Side-chain changes in an antibody Fv directed at a Chlorovirus NFACT domain

A glutamate set among leucines and phenylalanines marks out one loop of the NFACT RNA-binding domain-containing protein from Chlorovirus. An antibody Fv modelled against this site was altered in successive designs, each made from and compared with the current lead. All structures and binding outcomes were computed, and none was measured.

Target: MNMKFFEHNGFSVVAGTNARENDVLTMSSRTGDLWFHASGVPGSHVIVKSAANVDTDTVKFAAGIAAKMSKAPAGAVSVDYTDVSNVEKRKFSKAGEVFLLEFQTVYCRK

Starting Fv: VH: QVQLQQSDAELVKPGASVKISCKASGYTFIRYSMHWAKQKPEQGLEWIGYINPLDGETKYNEKFKGKATLTADKSSSTAYMQLNSLTSEDSAVYFCKRNNTRHWGQGTTLTVSS VL: DIQMTQSPASLSVSVGETVTITCRASENIQNRLAWYQQKQGKSPQLLVYAAGVLADGVPSRFSGSGSGTQYSLKINSLQSEDFGSYYCQHYFNVPFTFGGGTRLEIK

Structure prediction before any mutation:
């Protein structure tokens, strides 16, 4: 595993670097962790661990990682985020493929 | 256990303002956006907008800019929608809902009597 | 804004029949589509999200399908408790518009 690790404002942030790492990271995360991914394009899953009391700067930081580690073009990038409990892996899903029950969107620049 | 409890029905005169509340419980309020929708008795649903309670960011359907103002109070886990300059066209049931897909409030009926 | 054209507007059917409701989006919405059921006097209830994923607790006789601009909700072997109104909604970009609704009546 070659996941990327970050720390911001006391929160641990982890990003997968390929579809298998994304699955491992997302499926091993727990309720209260925040999940981030660039909307509608291939990219890293980014997790803020134990994020119940997350602040706006940490949300922007993690979204920025998701945008940078995505296939989105340079410029404005939409990033979806949600509690990992809202991220569902369905039977017969491809590696890295998940479905979001509900989510919020934040806009970043790449 | 997620519950969105909306304020009681309102009967108001044209030109007035009203503030509808949506009190959230059973989840971490700042982790989810609050959306609002309008439903007229003989018509379908219209999406009004959302507020992100974490930072107060709002997005509106252009149709409702100037009509609706969305706010949130973190300390009481309550979202608010204020509707201004009311006309009979504003008579409807208004719903809050958590994020874009799931939990809905019970609805608040607004009647604007000419 | 993305327009959602839902059809039919109403439908009268018997218990046991199969029903299909459609929504056409004016633009590609990348499967960011939900289906709701609403009983008279009640809040909408989520049936399907992400175009084809059944929400928890929803009977398997409901299914969603489609991609791009064309989406469908199918109800196999209709039950008496399925009457009411049905709405699609996209959540691809703001505004998150609804379809016009389908009123499903028991014949």
């Amino acid at each position: 595993m070659n996941m990327k690790f970050f720390e911001h404002n006391g929160f641990s942030v982890v990003a997968g670097t390929n579809a298998r790492e994304n699955d491992v990271l997302t499926m091993s995360s727990r309720t209260g962790d925040l999940w981030f991914h660039a909307s509608g394009v291939p990219g890293s899953h980014v997790i803020v661990k134990s994020a119940a009391n997350v602040d706006t700067d940490t949300v922007k930081f993690a979204a920025g990682i998701a945008a940078k580690m995505s296939k989105a073009p340079a410029g404005a990038v939409s990033v979806d985020y949600t509690d990992v409990s809202n991220v569902e892996k369905r039977k017969f899903s491809k590696a890295g493929e998940v479905f979001l029950l509900e989510f919020q969107t934040v806009y970043c620049r790449k | 256990q997620v519950q969105l409890q909306q304020s009681d029905a309102e009967l108001v005169k044209p030109g007035a303002s009203v503030k509808i509340s949506c009190k959230a419980s059973g989840y971490t309020f700042i982790r989810y956006s609050m959306h609002w929708a309008k439903q007229k008795p003989e018509q379908g649903l219209e999406w009004i907008g959302y507020i992100n309670p974490l930072d107060g960011e709002t997005k509106y359907n252009e149709k409702f800019k100037g009509k609706a103002t969305l706010t949130a109070d973190k300390s009481s886990s309550t979202a608010y929608m204020q509707l201004n300059s009311l006309t009979s066209e504003d008579s409807a049931v208004y719903f809050c809902k958590r994020n874009n897909t799931r939990h809905w409030g019970q609805g608040t009926t607004l009647t604007v009597s000419s | 804004d993305i327009q959602m054209t839902q059809s039919p507007a109403s439908l009268s059917v018997s218990v046991g029949e199969t029903v299909t409701i459609t929504c056409r989006a004016s633009e590609n919405i990348q499967n960011r589509l939900a289906w709701y059921q609403q009983k008279q006097g009640k809040s909408p209830q989520l049936l399907v999200y992400a175009a084809g994923v059944l929400a928890d607790g929803v009977p398997s006789r409901f299914s969603g399908s489609g991609s791009g601009t064309q989406y469908s909700l199918k109800i196999n072997s209709l039950q008496s408790e399925d009457f009411g109104s049905y709405y699609c909604q996209h959540y691809f970009n703001v505004p998150f518009t609804f379809g016009g609704g389908t009123r499903l009546e028991i014949k």

Numbering runs sequentially along each chain, and binder residues are marked VH or VL. Initially, VH CDR-H3 met the glutamate, target E102, while VL lay against its hydrophobic neighbours and VH CDR-H1 reached toward target L34 and D83.

The first design combined VH Y32→F/N52→D/R102→H with VL Y91→T, and the predicted verdict was a greatly impaired binder. Originally, VH Y32 and N52 hydrogen-bonded to target N86 and Y81, VH R102 formed a salt bridge with target E102, and VL Y91 rested on target F103. The variant could not be placed reliably, and no single change could be blamed.

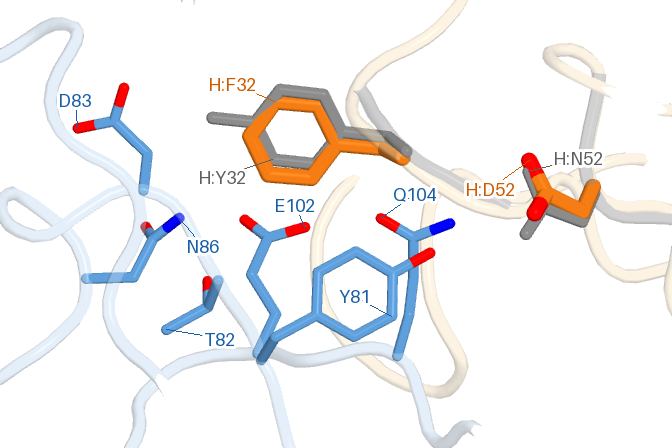
VH Y32→F/N52→D laid onto the earlier pose near target Y81, N86 and E102, with old side chains gray, new ones orange and target residues blue. Here and below, any dashes link polar atoms that lie close in one sampled model; only those that persist from model to model count as bonds in the text.

Given VH R31→L/R102→A and VL Q30→R, the binder was expected to bind worse. VH L31 still touched target L34 and gained a backbone hydrogen bond to Q104, but lost arginine's bonds to target D83 and the A51 backbone. VH A102 gave up the salt bridge to target E102, and VL R30 found no lasting partner. New hydrophobic contacts with target V54 and V59 apparently did not compensate.

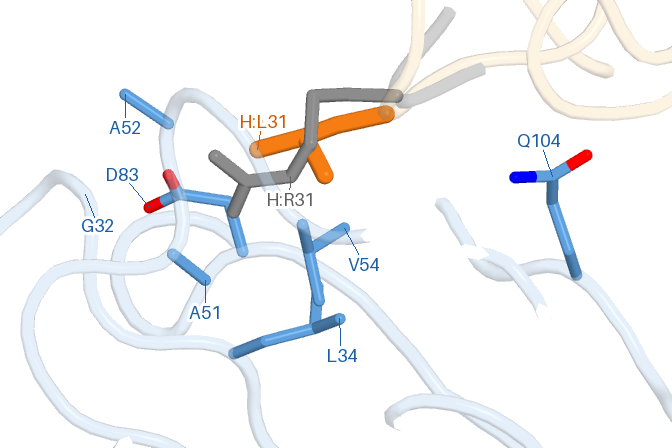
VH R31→L beside target L34, A51 and D83.

Introducing VL Y49→H/A50→Q brought a steep decline in predicted binding. Framework residue VL Y49 had covered target F99, L100 and L101, with VL A50 grazing F99. More polar side chains probably suited this hydrophobic patch poorly, although no dependable pose emerged to confirm it.

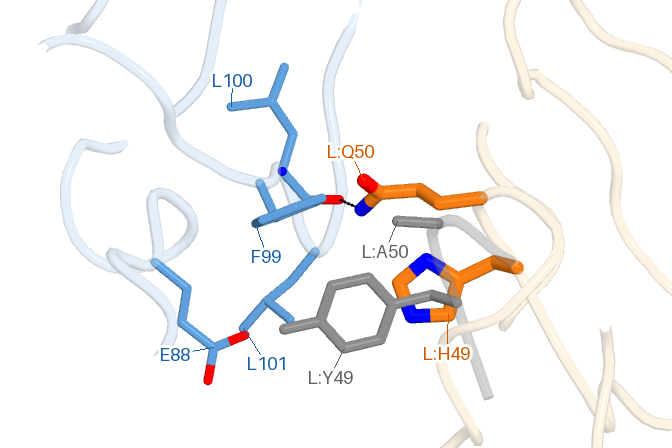
VL Y49→H/A50→Q beside target F99, L100 and L101.

In the VH R31→S/R98→P variant, the modelled hold on the target was far weaker. Salt bridges from VH R31 to target D83 and VH R98 to target E102 were removed together, and proline may have distorted the base of CDR-H3. The pose was uncertain.

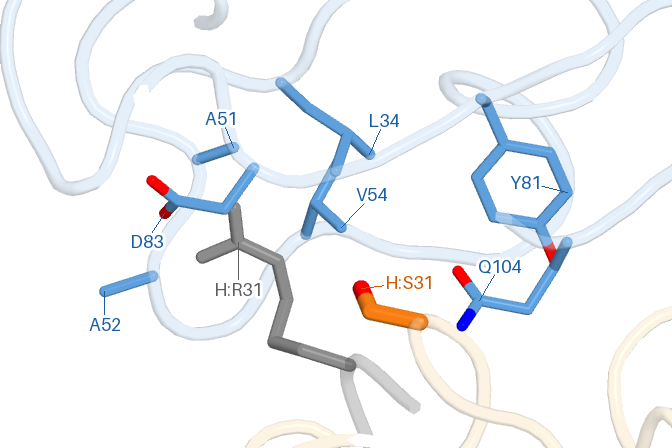
VH R31→S near target L34, A51 and D83.

VH D55→T/N99→R/N100→H with VL R32→H reduced predicted binding and left the pose unresolved. VH D55 and N100 had made only glancing contacts, but VH N99 had hydrogen-bonded to target E102, and VL R32 had paired with target D80 while lying against F103. Histidine, shorter and mostly uncharged, would be a poor substitute for that arginine, though its effect was not isolated.

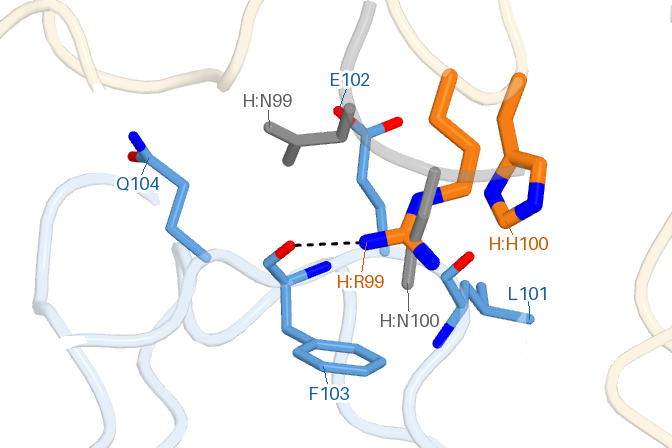
VH N99→R/N100→H near target E102 and F103.

For VH Y32→W/D55→Y/T101→F with VL Y49→T, the computed verdict was a severely impaired binder, with no trustworthy pose. The changes removed the hydroxyls through which VH Y32 and T101 could bond to target N86 and the L101 backbone. They also added bulk near target T56 and took the VL Y49 ring off the hydrophobic patch.

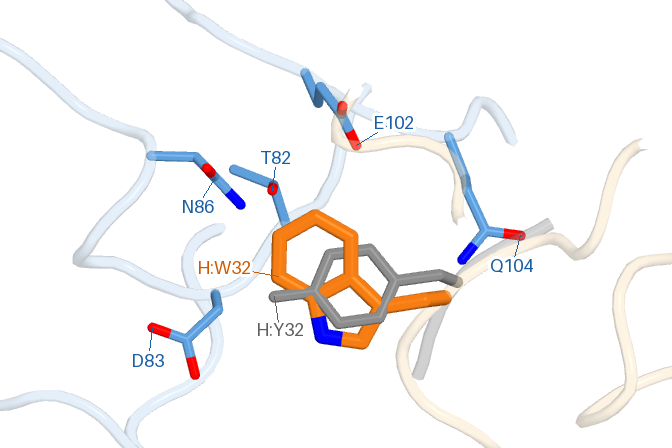
VH Y32→W near target D83, N86 and E102.

With VH T28→I/R102→A, the binder was expected to bind better. In CDR-H1, VH I28 settled against target A52, which threonine had only brushed, a natural pairing of nonpolar side chains. VH A102 stayed against target E102 without a salt bridge, so that charge pair was evidently dispensable here. This design became the current lead.

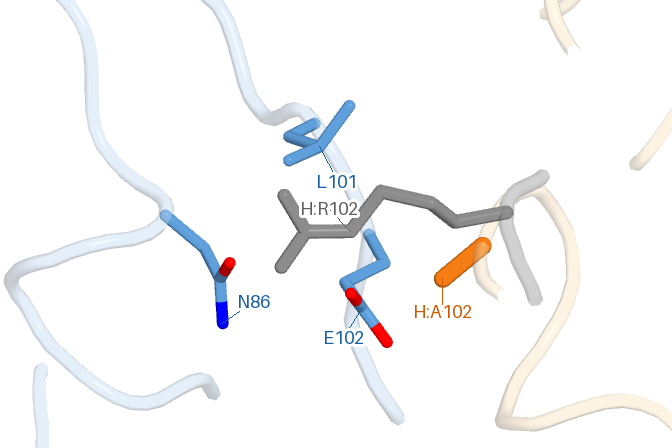
VH R102→A beside target L101 and E102.

Introducing VL Y91→F improved predicted binding, and the change was kept. Without its hydroxyl, this CDR-L3 ring touched target F103 more lightly, while VH N100 gained contact with F103. The benefit may therefore have come from neighbouring residues settling differently.

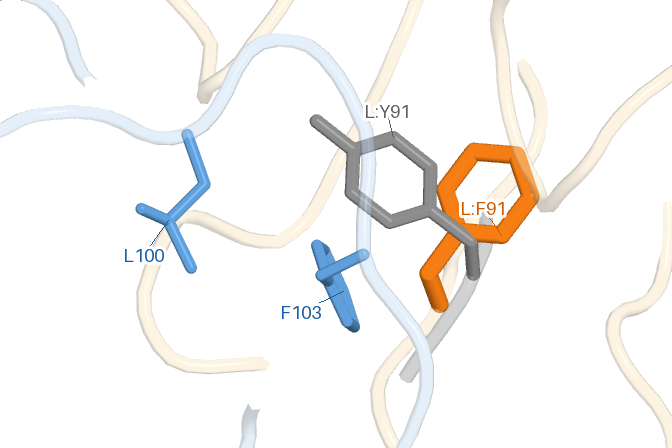
VL Y91→F beside target L100 and F103.

In the VH R31→N/L54→W variant, the predicted hold was much weaker. Asparagine could not reproduce the reach and charge with which VH R31 engaged target D83 and the G32 and A51 backbone. Tryptophan may also have crowded target V54, D55, T56 and V59, which VH L54 had skimmed. No reliable pose distinguished these possibilities.

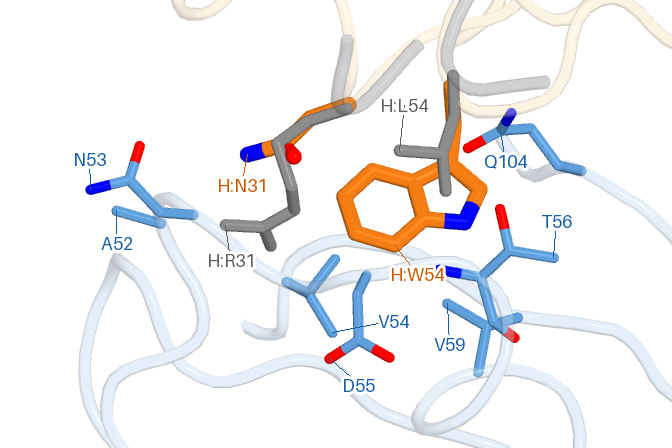
VH R31→N/L54→W laid onto the earlier pose near target A52, V54, T56 and V59.

VH Y32→K/R98→Y sharply reduced modelled binding and gave no credible pose. VH Y32 had leaned on target E102, and VH R98 had formed a salt bridge with it. Exchanging the positions of ring and positive charge apparently failed to preserve that arrangement.

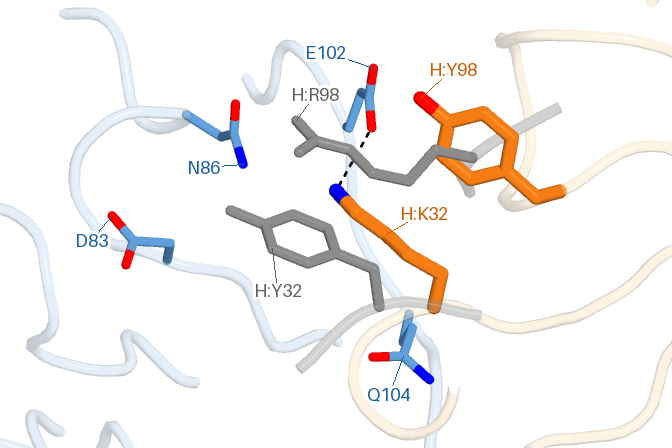
VH Y32→K/R98→Y near target N86 and E102.

For VH R31→L/S33→N/N99→G with VL I29→V, the predicted verdict was an improved binder, which became the current lead. VH L31 kept only the contact with target L34, VH N33 preserved serine's hydrogen bond to target Q104, and VL V29 stayed off the interface. Target E102 lost its bonds to VH N99 and R98 but gained hydrogen bonds to the backbone of VH N100 and T101. Glycine may have let CDR-H3 fit around the glutamate. VH R31→L had also appeared in a weaker design, so its value remained uncertain.

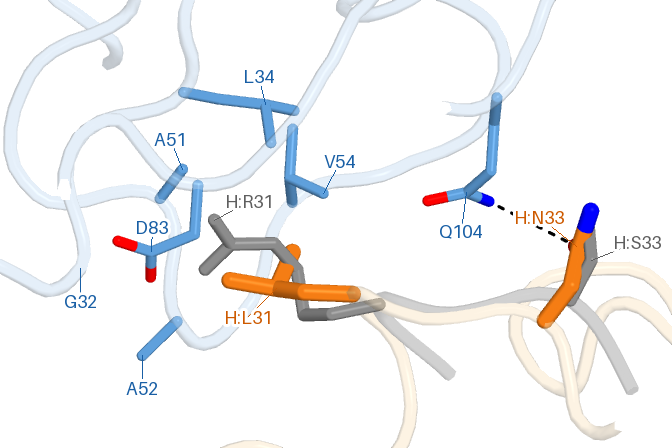
VH R31→L/S33→N beside target L34, D83 and Q104.

Given VL Y49→V/V53→Y, the binder was expected to bind worse. VL V49 kept target L101 but lost L100, while VL Y53 kept target F99 and traded R90 for L101. Moving the ring along the chain seemed to cover the hydrophobic patch less well.

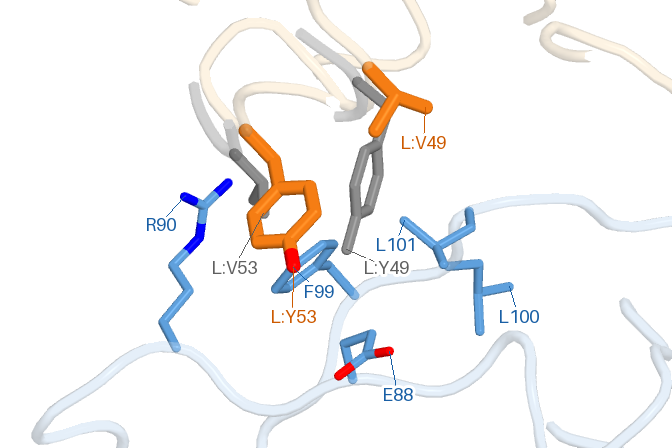
VL Y49→V/V53→Y beside target R90, F99, L100 and L101.

Introducing VH I28→V/A102→V with VL L54→F produced no real shift in predicted binding. VH V28 still met target A52, and VH V102 kept the backbone bond to target E102 while adding contact with L101. VL F54 lost a faint contact with target R90. Valine seemed tolerated at both VH positions, but the current lead was retained.

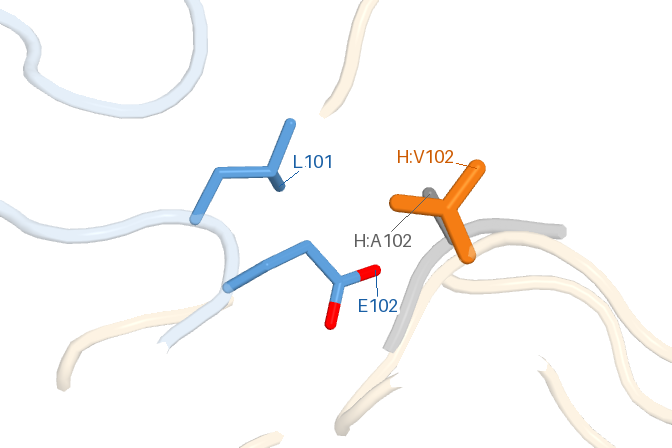
VH A102→V beside target L101 and E102.

In the VL Q30→R/A55→Y/F92→G variant, the modelled hold was stronger, and all three changes were carried forward. None of the old side chains had engaged the target consistently. VL R30 now hydrogen-bonded to target S39, as did VL R32, and VL Y55 extended the aromatic cover of target L101. VL G92 made no contact but may have freed space, since VL R30 had found no partner when tried alongside VL F92.

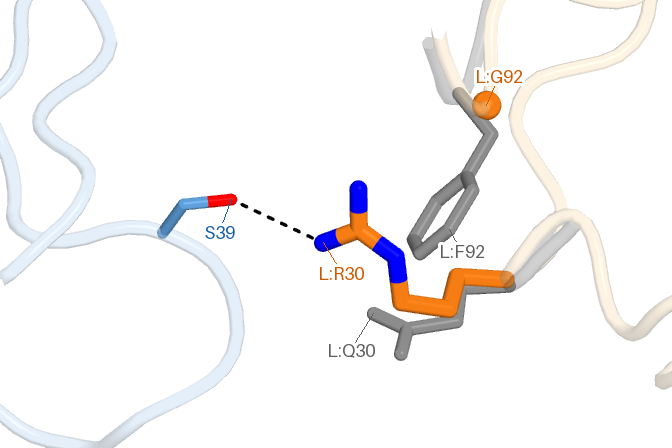
VL Q30→R/F92→G near target S39.

VH N52→D did not appreciably alter predicted binding and was not adopted. The CDR-H2 hydrogen bond to target Y81 gave way to slight contacts with Y81 and Q104, suggesting that it contributed little in this background.

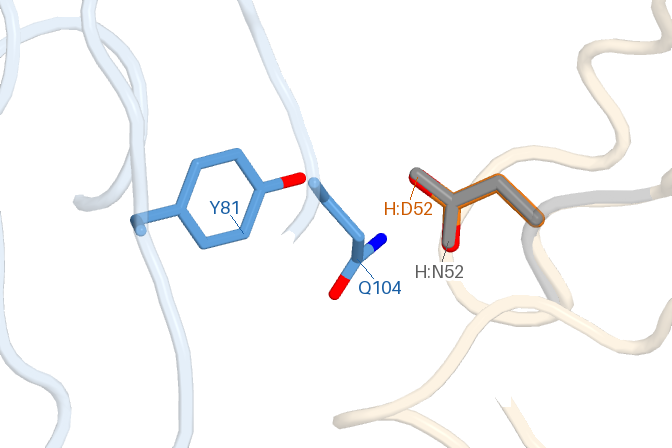
VH N52→D beside target Y81 and Q104.

For VH Y32→R, the computed verdict was a greatly impaired binder. Arginine formed a salt bridge with target E102, as did VH R98, but tyrosine's hydrogen bond to target N86 disappeared, along with the bonds from VH N100 and T101 to the glutamate. The new charge pairs appeared to displace a more favorable hydrogen-bond network.

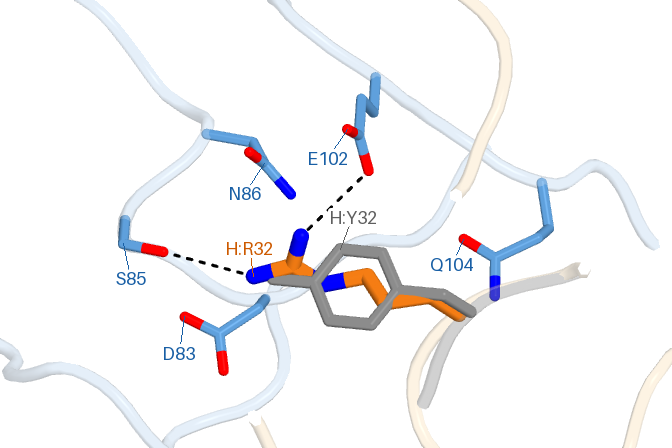
VH Y32→R beside target D83, N86 and E102.

With VH G99→N/N100→R and VL A51→K, the binder was expected to bind far worse, and its placement was unclear. VL A51 had been outside the interface, whereas VH N100 had bonded to target E102 and the F103 backbone. Larger residues at VH 99 and 100 may have disrupted this close fit.

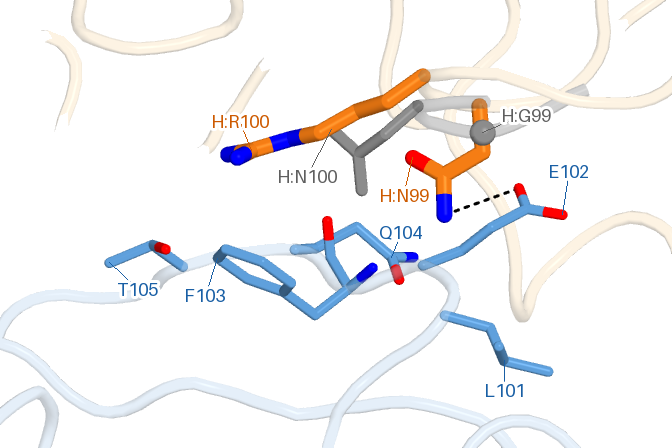
VH G99→N/N100→R near target E102 and F103.

Introducing VH N100→E caused a large decline in predicted binding. Its backbone still bonded to target E102, but the contacts with target F103 vanished, as did the bonds from VH T101 and A102 to E102. Glutamate lacks asparagine's side-chain hydrogen-bond donor and probably also suffered from the nearby negative charge.

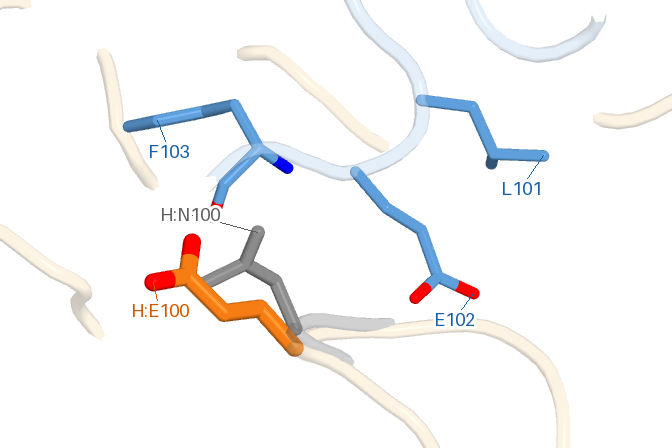
VH N100→E beside target E102 and F103.

The best design overall carried VH T28→I/R31→L/S33→N/N99→G/R102→A and VL I29→V/Q30→R/A55→Y/Y91→F/F92→G. It was predicted to bind far better than the starting Fv, with a confidently modelled interface.

Final Fv: VH: QVQLQQSDAELVKPGASVKISCKASGYIFILYNMHWAKQKPEQGLEWIGYINPLDGETKYNEKFKGKATLTADKSSSTAYMQLNSLTSEDSAVYFCKRGNTAHWGQGTTLTVSS VL: DIQMTQSPASLSVSVGETVTITCRASENVRNRLAWYQQKQGKSPQLLVYAAGVLYDGVPSRFSGSGSGTQYSLKINSLQSEDFGSYYCQHFGNVPFTFGGGTRLEIK

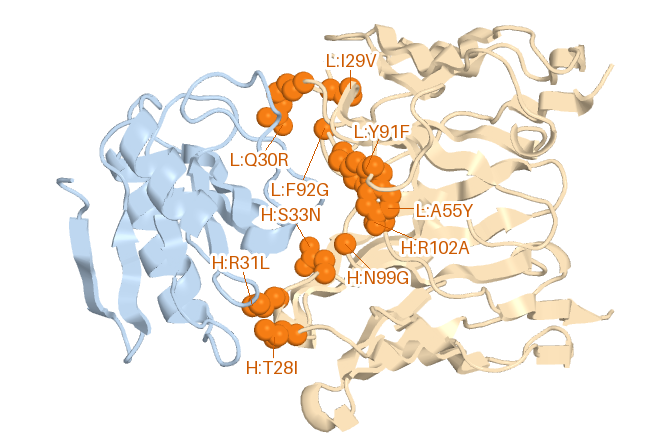
The final complex, with the target pale blue, the binder pale orange and side chains that differ from the start as orange spheres.

Taken together, the predictions favored holding target E102 through neutral hydrogen bonds from VH 100 to 102. That arrangement went with glycine at VH 99, asparagine at VH 100, threonine at VH 101 and a small nonpolar residue at VH 102. Tyrosine was preferred at VH 32, where it reached target D83, N86 and E102. Single changes gave the clearest evidence: for phenylalanine at VL 91, beside target F103, and against arginine at VH 32 or glutamate at VH 100.

On evidence from combined changes, the predictions also favored tyrosines at VL 49 and 55 and valine at VL 53 over target F99 to L101, arginines at VL 30 and 32 toward target S39 and D80, and aliphatic residues at VH 28 and 31 against target A52 and L34. They argued against removing the ring at VL 49, and against adding salt bridges to target E102 at the expense of the hydrogen bonds around it.